Nanobody design review: a Sphingomonas DUF5818 target

The target is a DUF5818 domain-containing protein from Sphingomonas.

Target sequence: MDNDLFPSERTVTGRLLRRHGAFILQCDGGGELELRLPRVPVDHVGKPVCIVGRMLAPGLMEAEGVRGA

Starting nanobody, numbered sequentially rather than by an antibody scheme: QVQLVESGGGLVQAGGSLRLSCAASGLTSNLYLMAWFRRAPGKEREFVAAILVDTGRPYYADSVKGRFTISRDHAKNTVSLQMNSLRPEDTAVYYCAAKRTSSSPDGHYRLREFYWGQGTRVTVSA

Predicted starting complex, target first:
């Protein structure tokens, strides 16, 4: 059985927000994604970012990495 | 290593209900997400529901919202899926899945690493 059952890796851009202890991407294309991040992105909060990751569930992305856009 | 065992599948009439359970054992201390997927004959595996271990927040596919409820029993490392108002199109093998916290030191997370159960068959007759 193939263990890779999620969609392909995605790249999304937007503004990184912190809301009630959660990290949210306000997407450039519209809408929002809740993020599970591997590290606390202290220098990126409130700023444009590029996120690489995979969807775990509708509206929930597991981010592999965060970088400035 | 985590082992997942599903139970509760069976045959039910349309409009009926079933409750699936998934018990996790082994190295379960770092589980952070538990989920249900399903595979109907001739189709790809599709997402059904998930629950975050730390917050208890559930997530659902649009096709099951309002009919299915995912819940978790912290003491037993068990996740359940209550399936109400079942339809023939819900017929599938249902798989439990679990994901552990990333251990990568460089911050990169391996997105392909889920633990999977063997599945439990659900058949909904008209």
């Amino acid at each position: 059985m193939d263990n890779d059952l999620f969609p392909s890796e995605r790249t999304v851009t937007g503004r990184l927000l912190r809301r009630h202890g959660a990290f949210i991407l306000q997407c450039d294309g519209g809408g929002e994604l809740e993020l599970r991040l591997p590290r606390v992105p202290v220098d990126h909060v409130g700023k444009p970012v590029c996120i690489v990751g995979r969807m775990l569930a509708p509206g929930l992305m597991e981010a592999e990495g965060v970088r400035g856009a | 290593q985590v082992q997942l065992v599903e139970s509760g599948g069976g045959l039910v009439q349309a409009g009926g209900s079933l409750r699936l359970s998934c018990a996790a054992s082994g190295l379960t201390s770092n589980l952070y997400l538990m989920a249900w997927f399903r595979r109907a004959p001739g189709k790809e595996r599709e997402f059904v529901a998930a629950i975050l271990v730390d917050t208890g927040r559930p997530y659902y596919a649009d096709s099951v919202k309002g009919r299915f409820t995912i819940s978790r029993d912290h003491a037993k490392n068990t996740v359940s899926l209550q399936m109400n108002s079942l339809r023939p199109e819900d017929t599938a093998v249902y798989y439990c899945a679990a994901k552990r916290t990333s251990s990568s030191p460089d911050g990169h997370y391996r997105l392909r690493e889920f633990y999977w159960g063997q599945g439990t068959r659900v058949t909904v007759s008209a």

Every structure and outcome here is a computed prediction, not a measurement.

The Y32M+L111T candidate, set against the starting nanobody, is a stronger predicted binder. The start has no reliable pose, whereas this candidate docks with M32, in CDR1, against target L56. A flexible, nonpolar methionine plausibly suits that leucine. T111, in CDR3, makes no lasting contact, but the effects of the two swaps cannot be separated. Both enter the template, the best design so far, on which each new candidate is built.

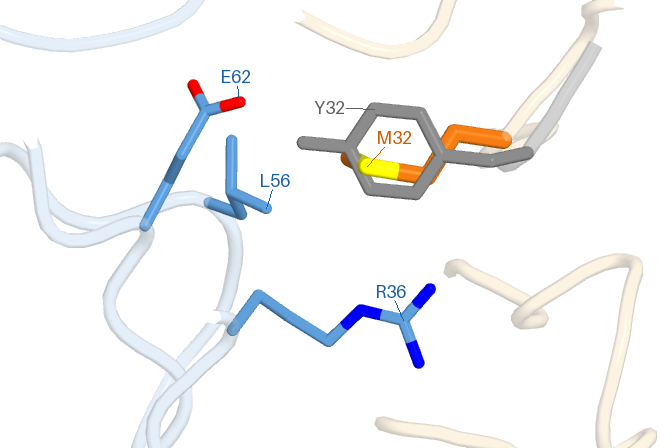
Y32M with target R36, L56 and E62, showing the old side chain in gray, the new one in orange and target residues in blue. In every panel, a dashed line is a polar contact in that particular model; some don't hold up in repeat predictions, and the text doesn't count them.

With K99L+F114G, both in CDR3, the binder likely ranks alongside the template. K99 lies against target L56 and forms a salt bridge with target E62, while L99 meets target F6 instead. G114 keeps little of the phenylalanine's contact with target L5. New salt bridges from binder R110 to target E62 and binder R112 to target E64 may compensate, although R112 also approaches the like charge of target R54. The template stays.

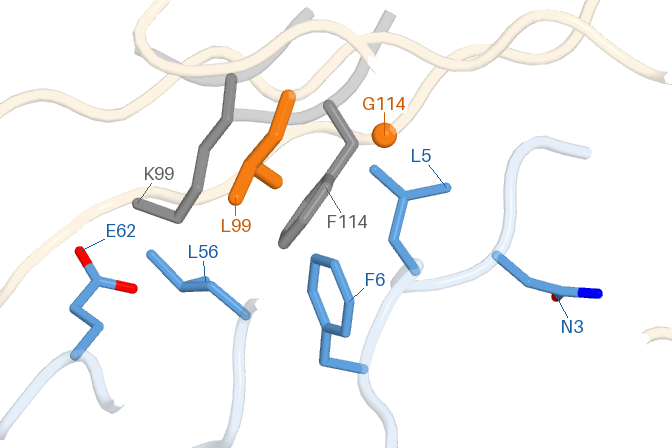
K99L+F114G with target N3, L5, F6, L56 and E62.

Put simply, M32Q+K99V+F114S is predicted to make this binder stick about as tightly as before. In a shifted pose, Q32 keeps the contact with target L56 and adds a hydrogen bond to target E62. V99 leaves both for target L5, and S114 only grazes target N3, D4 and L5. Binder R110 again pairs with target E62, perhaps standing in for the lysine. None of these swaps is kept.

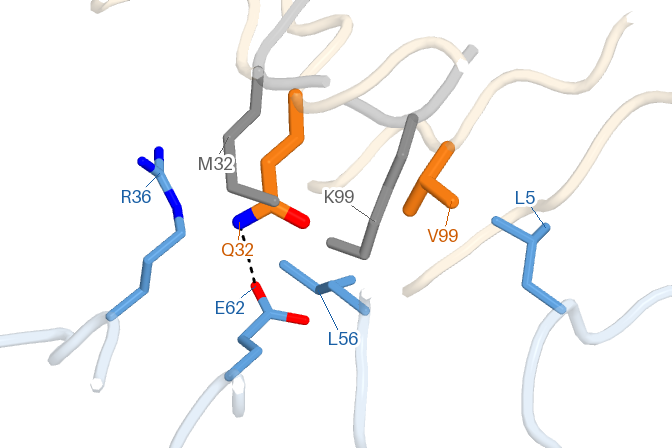
M32Q+K99V with target L5, R36, L56 and E62.

The way I read the prediction, L33T in CDR1 is a large loss for binding. L33 rests against target L56 in the template, and with threonine there the binder has no dependable pose. A shorter, more polar side chain probably covers that hydrophobic spot poorly. L33 stays.

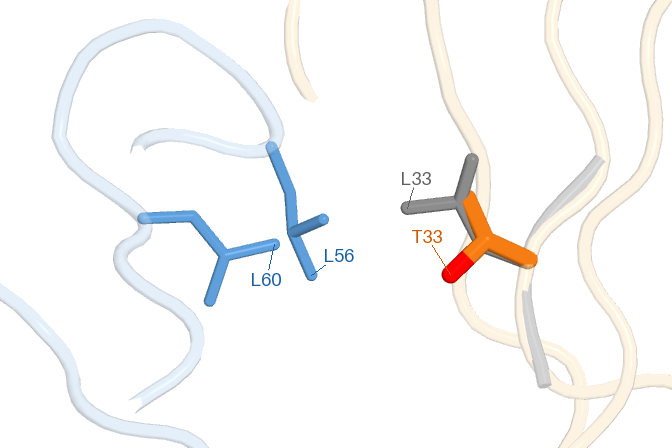
L33T laid onto the template's pose, with target L56 and L60.

The T101P candidate, set against the template, is a stronger predicted binder. T101, in CDR3, has no steady partner, and proline only brushes target E62, but neighbouring binder S102 gains a backbone hydrogen bond to that glutamate. Proline restricts the backbone, so it may help by holding the loop in a suitable shape. It joins the template.

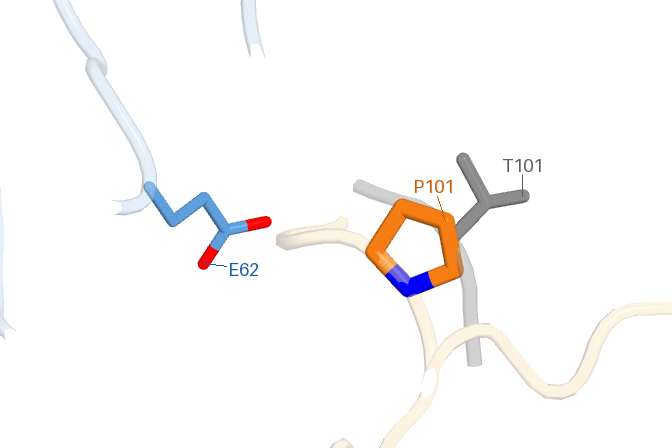
T101P with target E62.

With K99S+R112M, the binder likely ranks far below the template. No convincing pose remains. Serine has neither the reach of K99 toward target L5 and L56 nor its charge for target E62. That is the more obvious explanation, since binder R112 has no regular contact, but its replacement could also contribute. Both swaps are dropped.

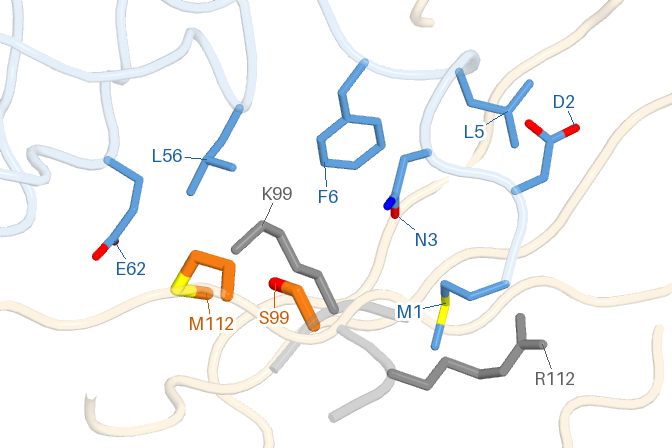
K99S+R112M with target M1, D2, N3, L5, F6, L56 and E62.

Put simply, S104Y+T111Y is expected to make this binder stick more tightly than the template. Neither small CDR3 residue holds a contact beforehand. In the shifted pose, Y104 lies against target P38 and R39 and hydrogen-bonds to the backbone of target E64, while Y111 leans on target R54. Binder Y109 also comes to rest on target E64. Tyrosine rings offer broad faces to proline and arginine, which may explain the gain. Both swaps are carried forward.

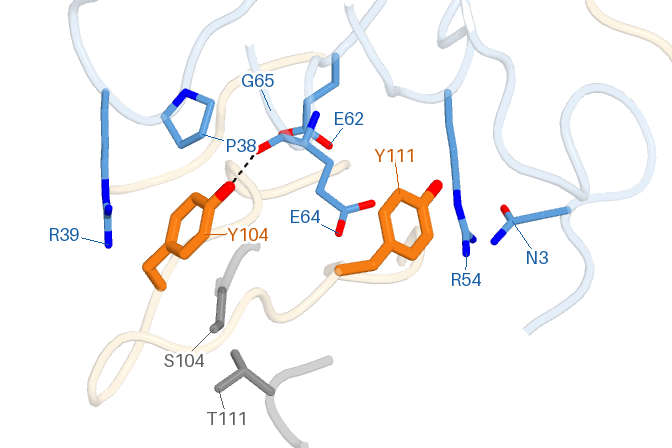
S104Y+T111Y, with the old binder laid onto the new pose beside target N3, P38, R39, R54, E62, E64 and G65.

As I see it, Y59L+Y104R is a large predicted loss for binding. In CDR2, Y59 hydrogen-bonds to target E34 and covers target A57 and L60, of which leucine keeps only L60. R104 holds none of the tyrosine's contacts, perhaps because its charge is unwelcome near target R39. The pose moves, binder S102 switches from target E62 to E64, and binder L52 and Y109 come away from target L60 and E64, respectively. Neither swap is kept.

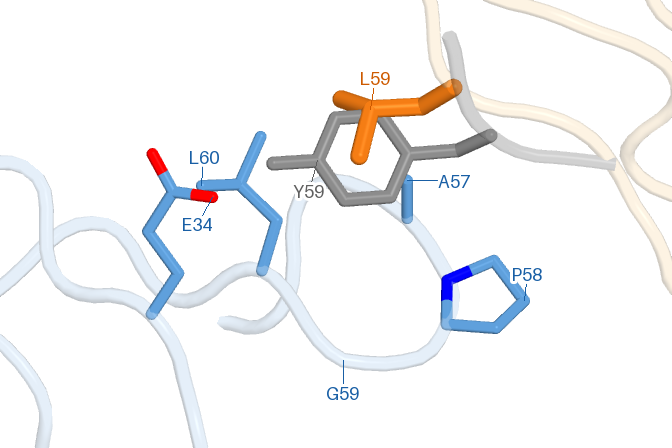
Y59L with target E34, A57, P58, G59 and L60.

Set against the template, the F114Y candidate is a weaker predicted binder. F114 sits on target L56 in this template, whereas tyrosine meets target N3 and L5, and binder Y104 loses target R39. The added hydroxyl may draw the ring toward more polar surroundings in this version of the loop. The template is unchanged.

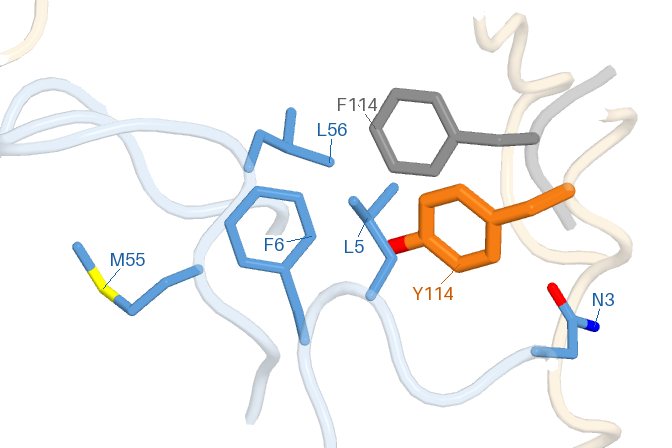
F114Y with target N3, L5, F6, M55 and L56.

With K99F, the binder likely ranks below the template. Phenylalanine still touches target L56 and E62 but cannot form the salt bridge. As the pose shifts, binder S102 loses its hydrogen bonds to target E62, and binder Y104 leaves target R39. New contacts from binder M32 to target E62 and binder W116 to target F6 apparently do not make up for the glutamate's lost polar partners. K99 stays.

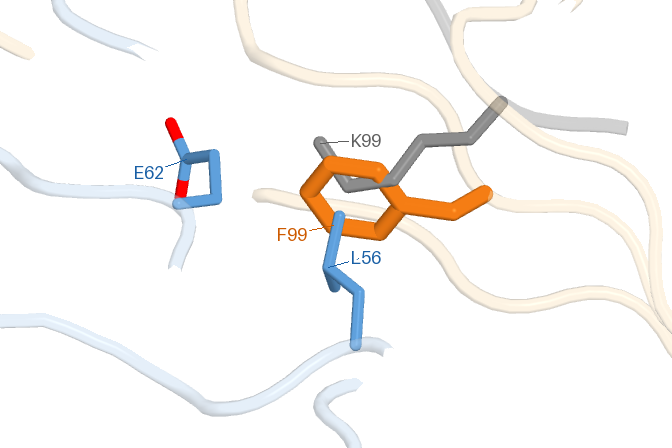
K99F with target L56 and E62.

Put simply, Y111Q makes the modelled binder stick less tightly than the template. The ring's contact with target R54 disappears, and glutamine finds no stable replacement. Binder Y104 also loses target R39, while framework R45 picks up target M1. This lone swap suggests that the aromatic ring contributes at binder position 111, and the tyrosine is retained.

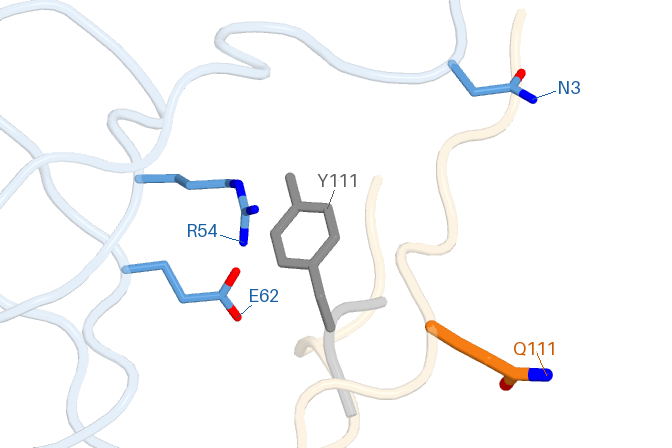
Y111Q with target N3, R54 and E62.

The way I see it, L52Y+Y59F in CDR2 is a large loss for predicted binding. The candidate cannot be placed with confidence. In the template, L52 nestles against target R36 and L60, where tyrosine may be too bulky. Phenylalanine, meanwhile, lacks the hydroxyl through which Y59 bonds to target E34. Either change could be responsible, and neither is adopted.

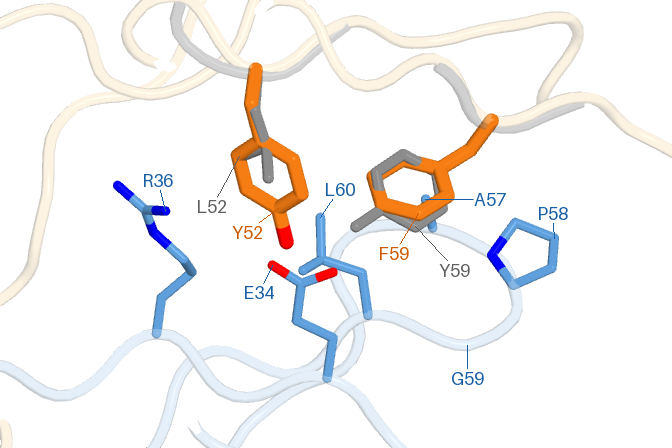
L52Y+Y59F laid onto the template's pose, with target E34, R36, A57, P58, G59 and L60.

The S102G+R112S+F114Y candidate, set against the template, is a stronger predicted binder. G102 gives up the serine's side-chain hydrogen bond to target E62 but keeps the backbone one. Binder position 112 has no steady contact either way, and Y114 only skims target L56, where F114 sat closely.

The new contacts arise elsewhere in CDR3: binder Y109 settles against target P38 and E62, and binder Y111 against target G53. Glycine's flexibility may let the loop fit better, though no swap can be credited separately. Since F114Y alone is unfavorable, it either behaves differently here or is outweighed. All three enter the template.

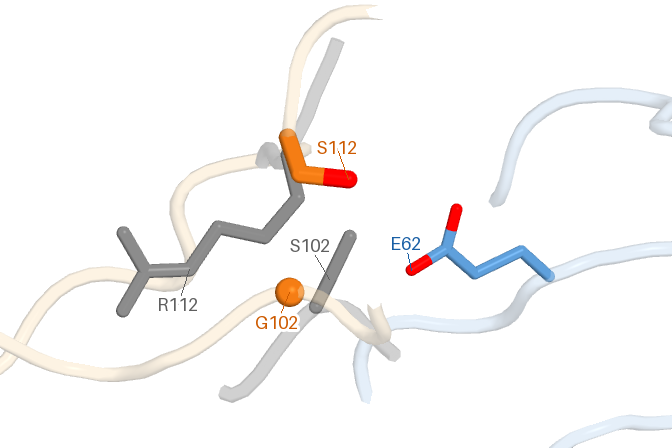
S102G+R112S with target E62.

With L52F+Y114W, the binder likely ranks far below the template. It has no trustworthy pose. L52 fits against target R36 and L60, while Y114 hardly reaches target L56. An aromatic ring at binder position 52 again accompanies a lost pose, which suggests crowding, but the bulky tryptophan could also disturb CDR3. The template stands.

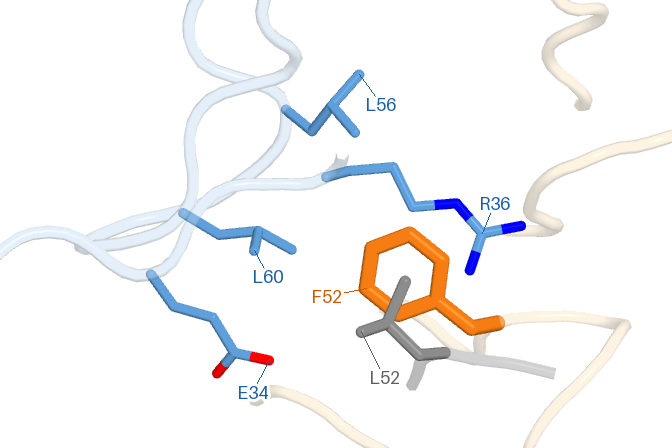
L52F with target E34, R36, L56 and L60.

Put simply, K99V+Y111L is predicted to make this binder stick far less tightly. Valine loses the salt bridge to target E62 and most of the contact with target L56. In the current template, Y111 hydrogen-bonds to target E9 and spreads over target E9, G53, R54 and E62, whereas leucine merely grazes target E64. Binder Y109 also lifts off target E62, and a new hydrogen bond to that glutamate from binder S112 seems insufficient to compensate. Both swaps are discarded.

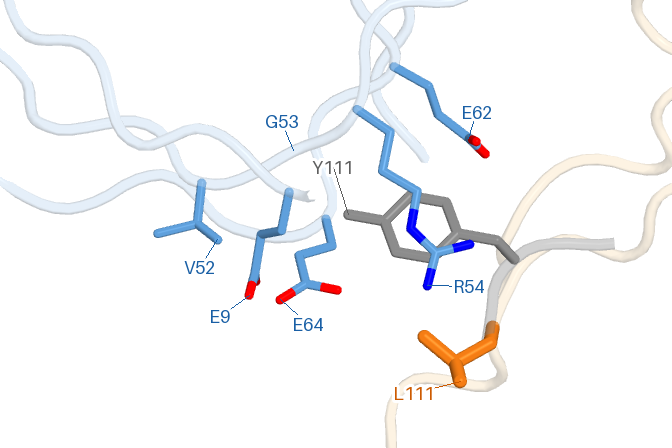
Y111L with target E9, V52, G53, R54, E62 and E64.

As I read the prediction, L52E+Y59L is a large loss for binding. No reliable pose emerges. Glutamate could in principle pair with target R36, but it puts a charge where L52 also meets the nonpolar target L60. Leucine lacks the ring and hydroxyl that Y59 presents to target A57, L60 and E34. The two effects cannot be separated, and the template keeps both original residues.

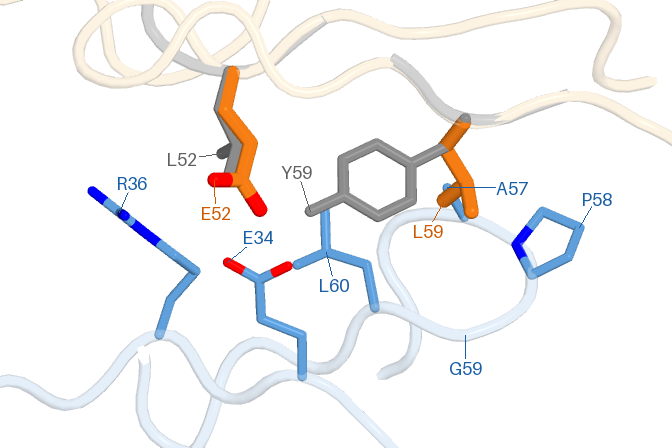
L52E+Y59L laid onto the template's pose, with target E34, R36, A57, P58, G59 and L60.

The D54R+Y104W candidate, set against the template, is a weaker predicted binder. D54, in CDR2, forms a salt bridge with target R36, while arginine reverses the charge and finds no lasting partner. W104 covers target P38 and adds R39, but lacks the tyrosine's hydrogen bond to the target E64 backbone. Either lost polar interaction may account for the decline, and neither swap is kept.

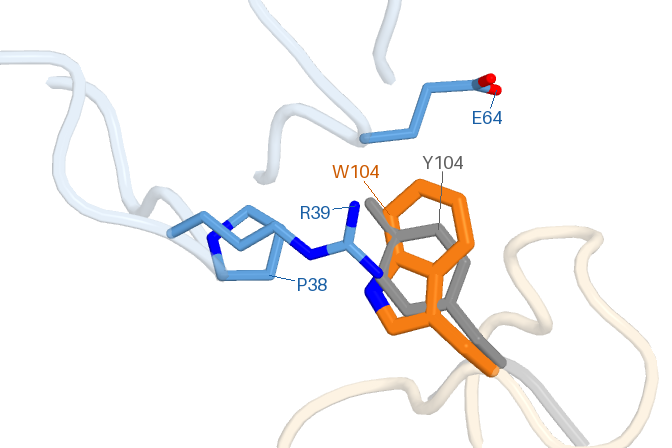
Y104W with target P38, R39 and E64.

The best design overall is the template produced by S102G+R112S+F114Y, which differs from the start by Y32M+T101P+S102G+S104Y+L111Y+R112S+F114Y. It is predicted to bind far better than the starting nanobody, with moderate confidence in the modelled interface.

Final sequence: QVQLVESGGGLVQAGGSLRLSCAASGLTSNLMLMAWFRRAPGKEREFVAAILVDTGRPYYADSVKGRFTISRDHAKNTVSLQMNSLRPEDTAVYYCAAKRPGSYPDGHYRYSEYYWGQGTRVTVSA

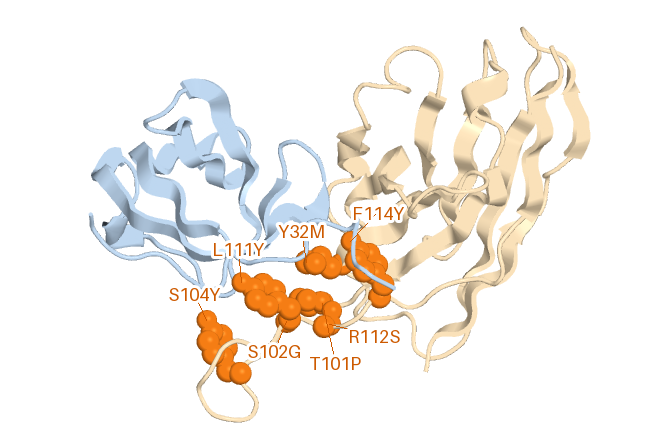
The whole final complex, with the target in pale blue, the binder in pale orange and side chains that differ from the start as orange spheres.

The predictions favor a binder that covers target L56 and L60 with nonpolar side chains and gives target E62 charged and hydrogen-bonding partners. That means M32 and L33 in CDR1, and K99 to serve both target L56 and E62. The lysine is replaced without cost only in candidates where binder R110 takes over its salt bridge. In CDR2, the favored set is a compact L52, Y59 and R57 toward target E34, and an acidic D54 opposite target R36, although this rests on contacts and combined swaps, and R57 is untested. Also untested are framework F37 and W116 on target L5, and framework F47 on target A57 and P58.

In CDR3, the predictions favor P101, a backbone hydrogen bond from position 102 to target E62, and tyrosines that provide both surface contact and hydrogen bonds. Binder Y104 serves target P38 and E64, binder Y111 serves target E9, G53, R54 and E62, and the unvaried Y109 adds to the hold on target P38, E62 and E64. The swaps to avoid on direct evidence are L33T, K99F and Y111Q, while F114Y is disfavored alone and is carried only alongside S102G+R112S. With less certainty, the predictions also argue against an aromatic or acidic residue at binder position 52, a positive charge at 54, and giving up the tyrosine at 59 or 104.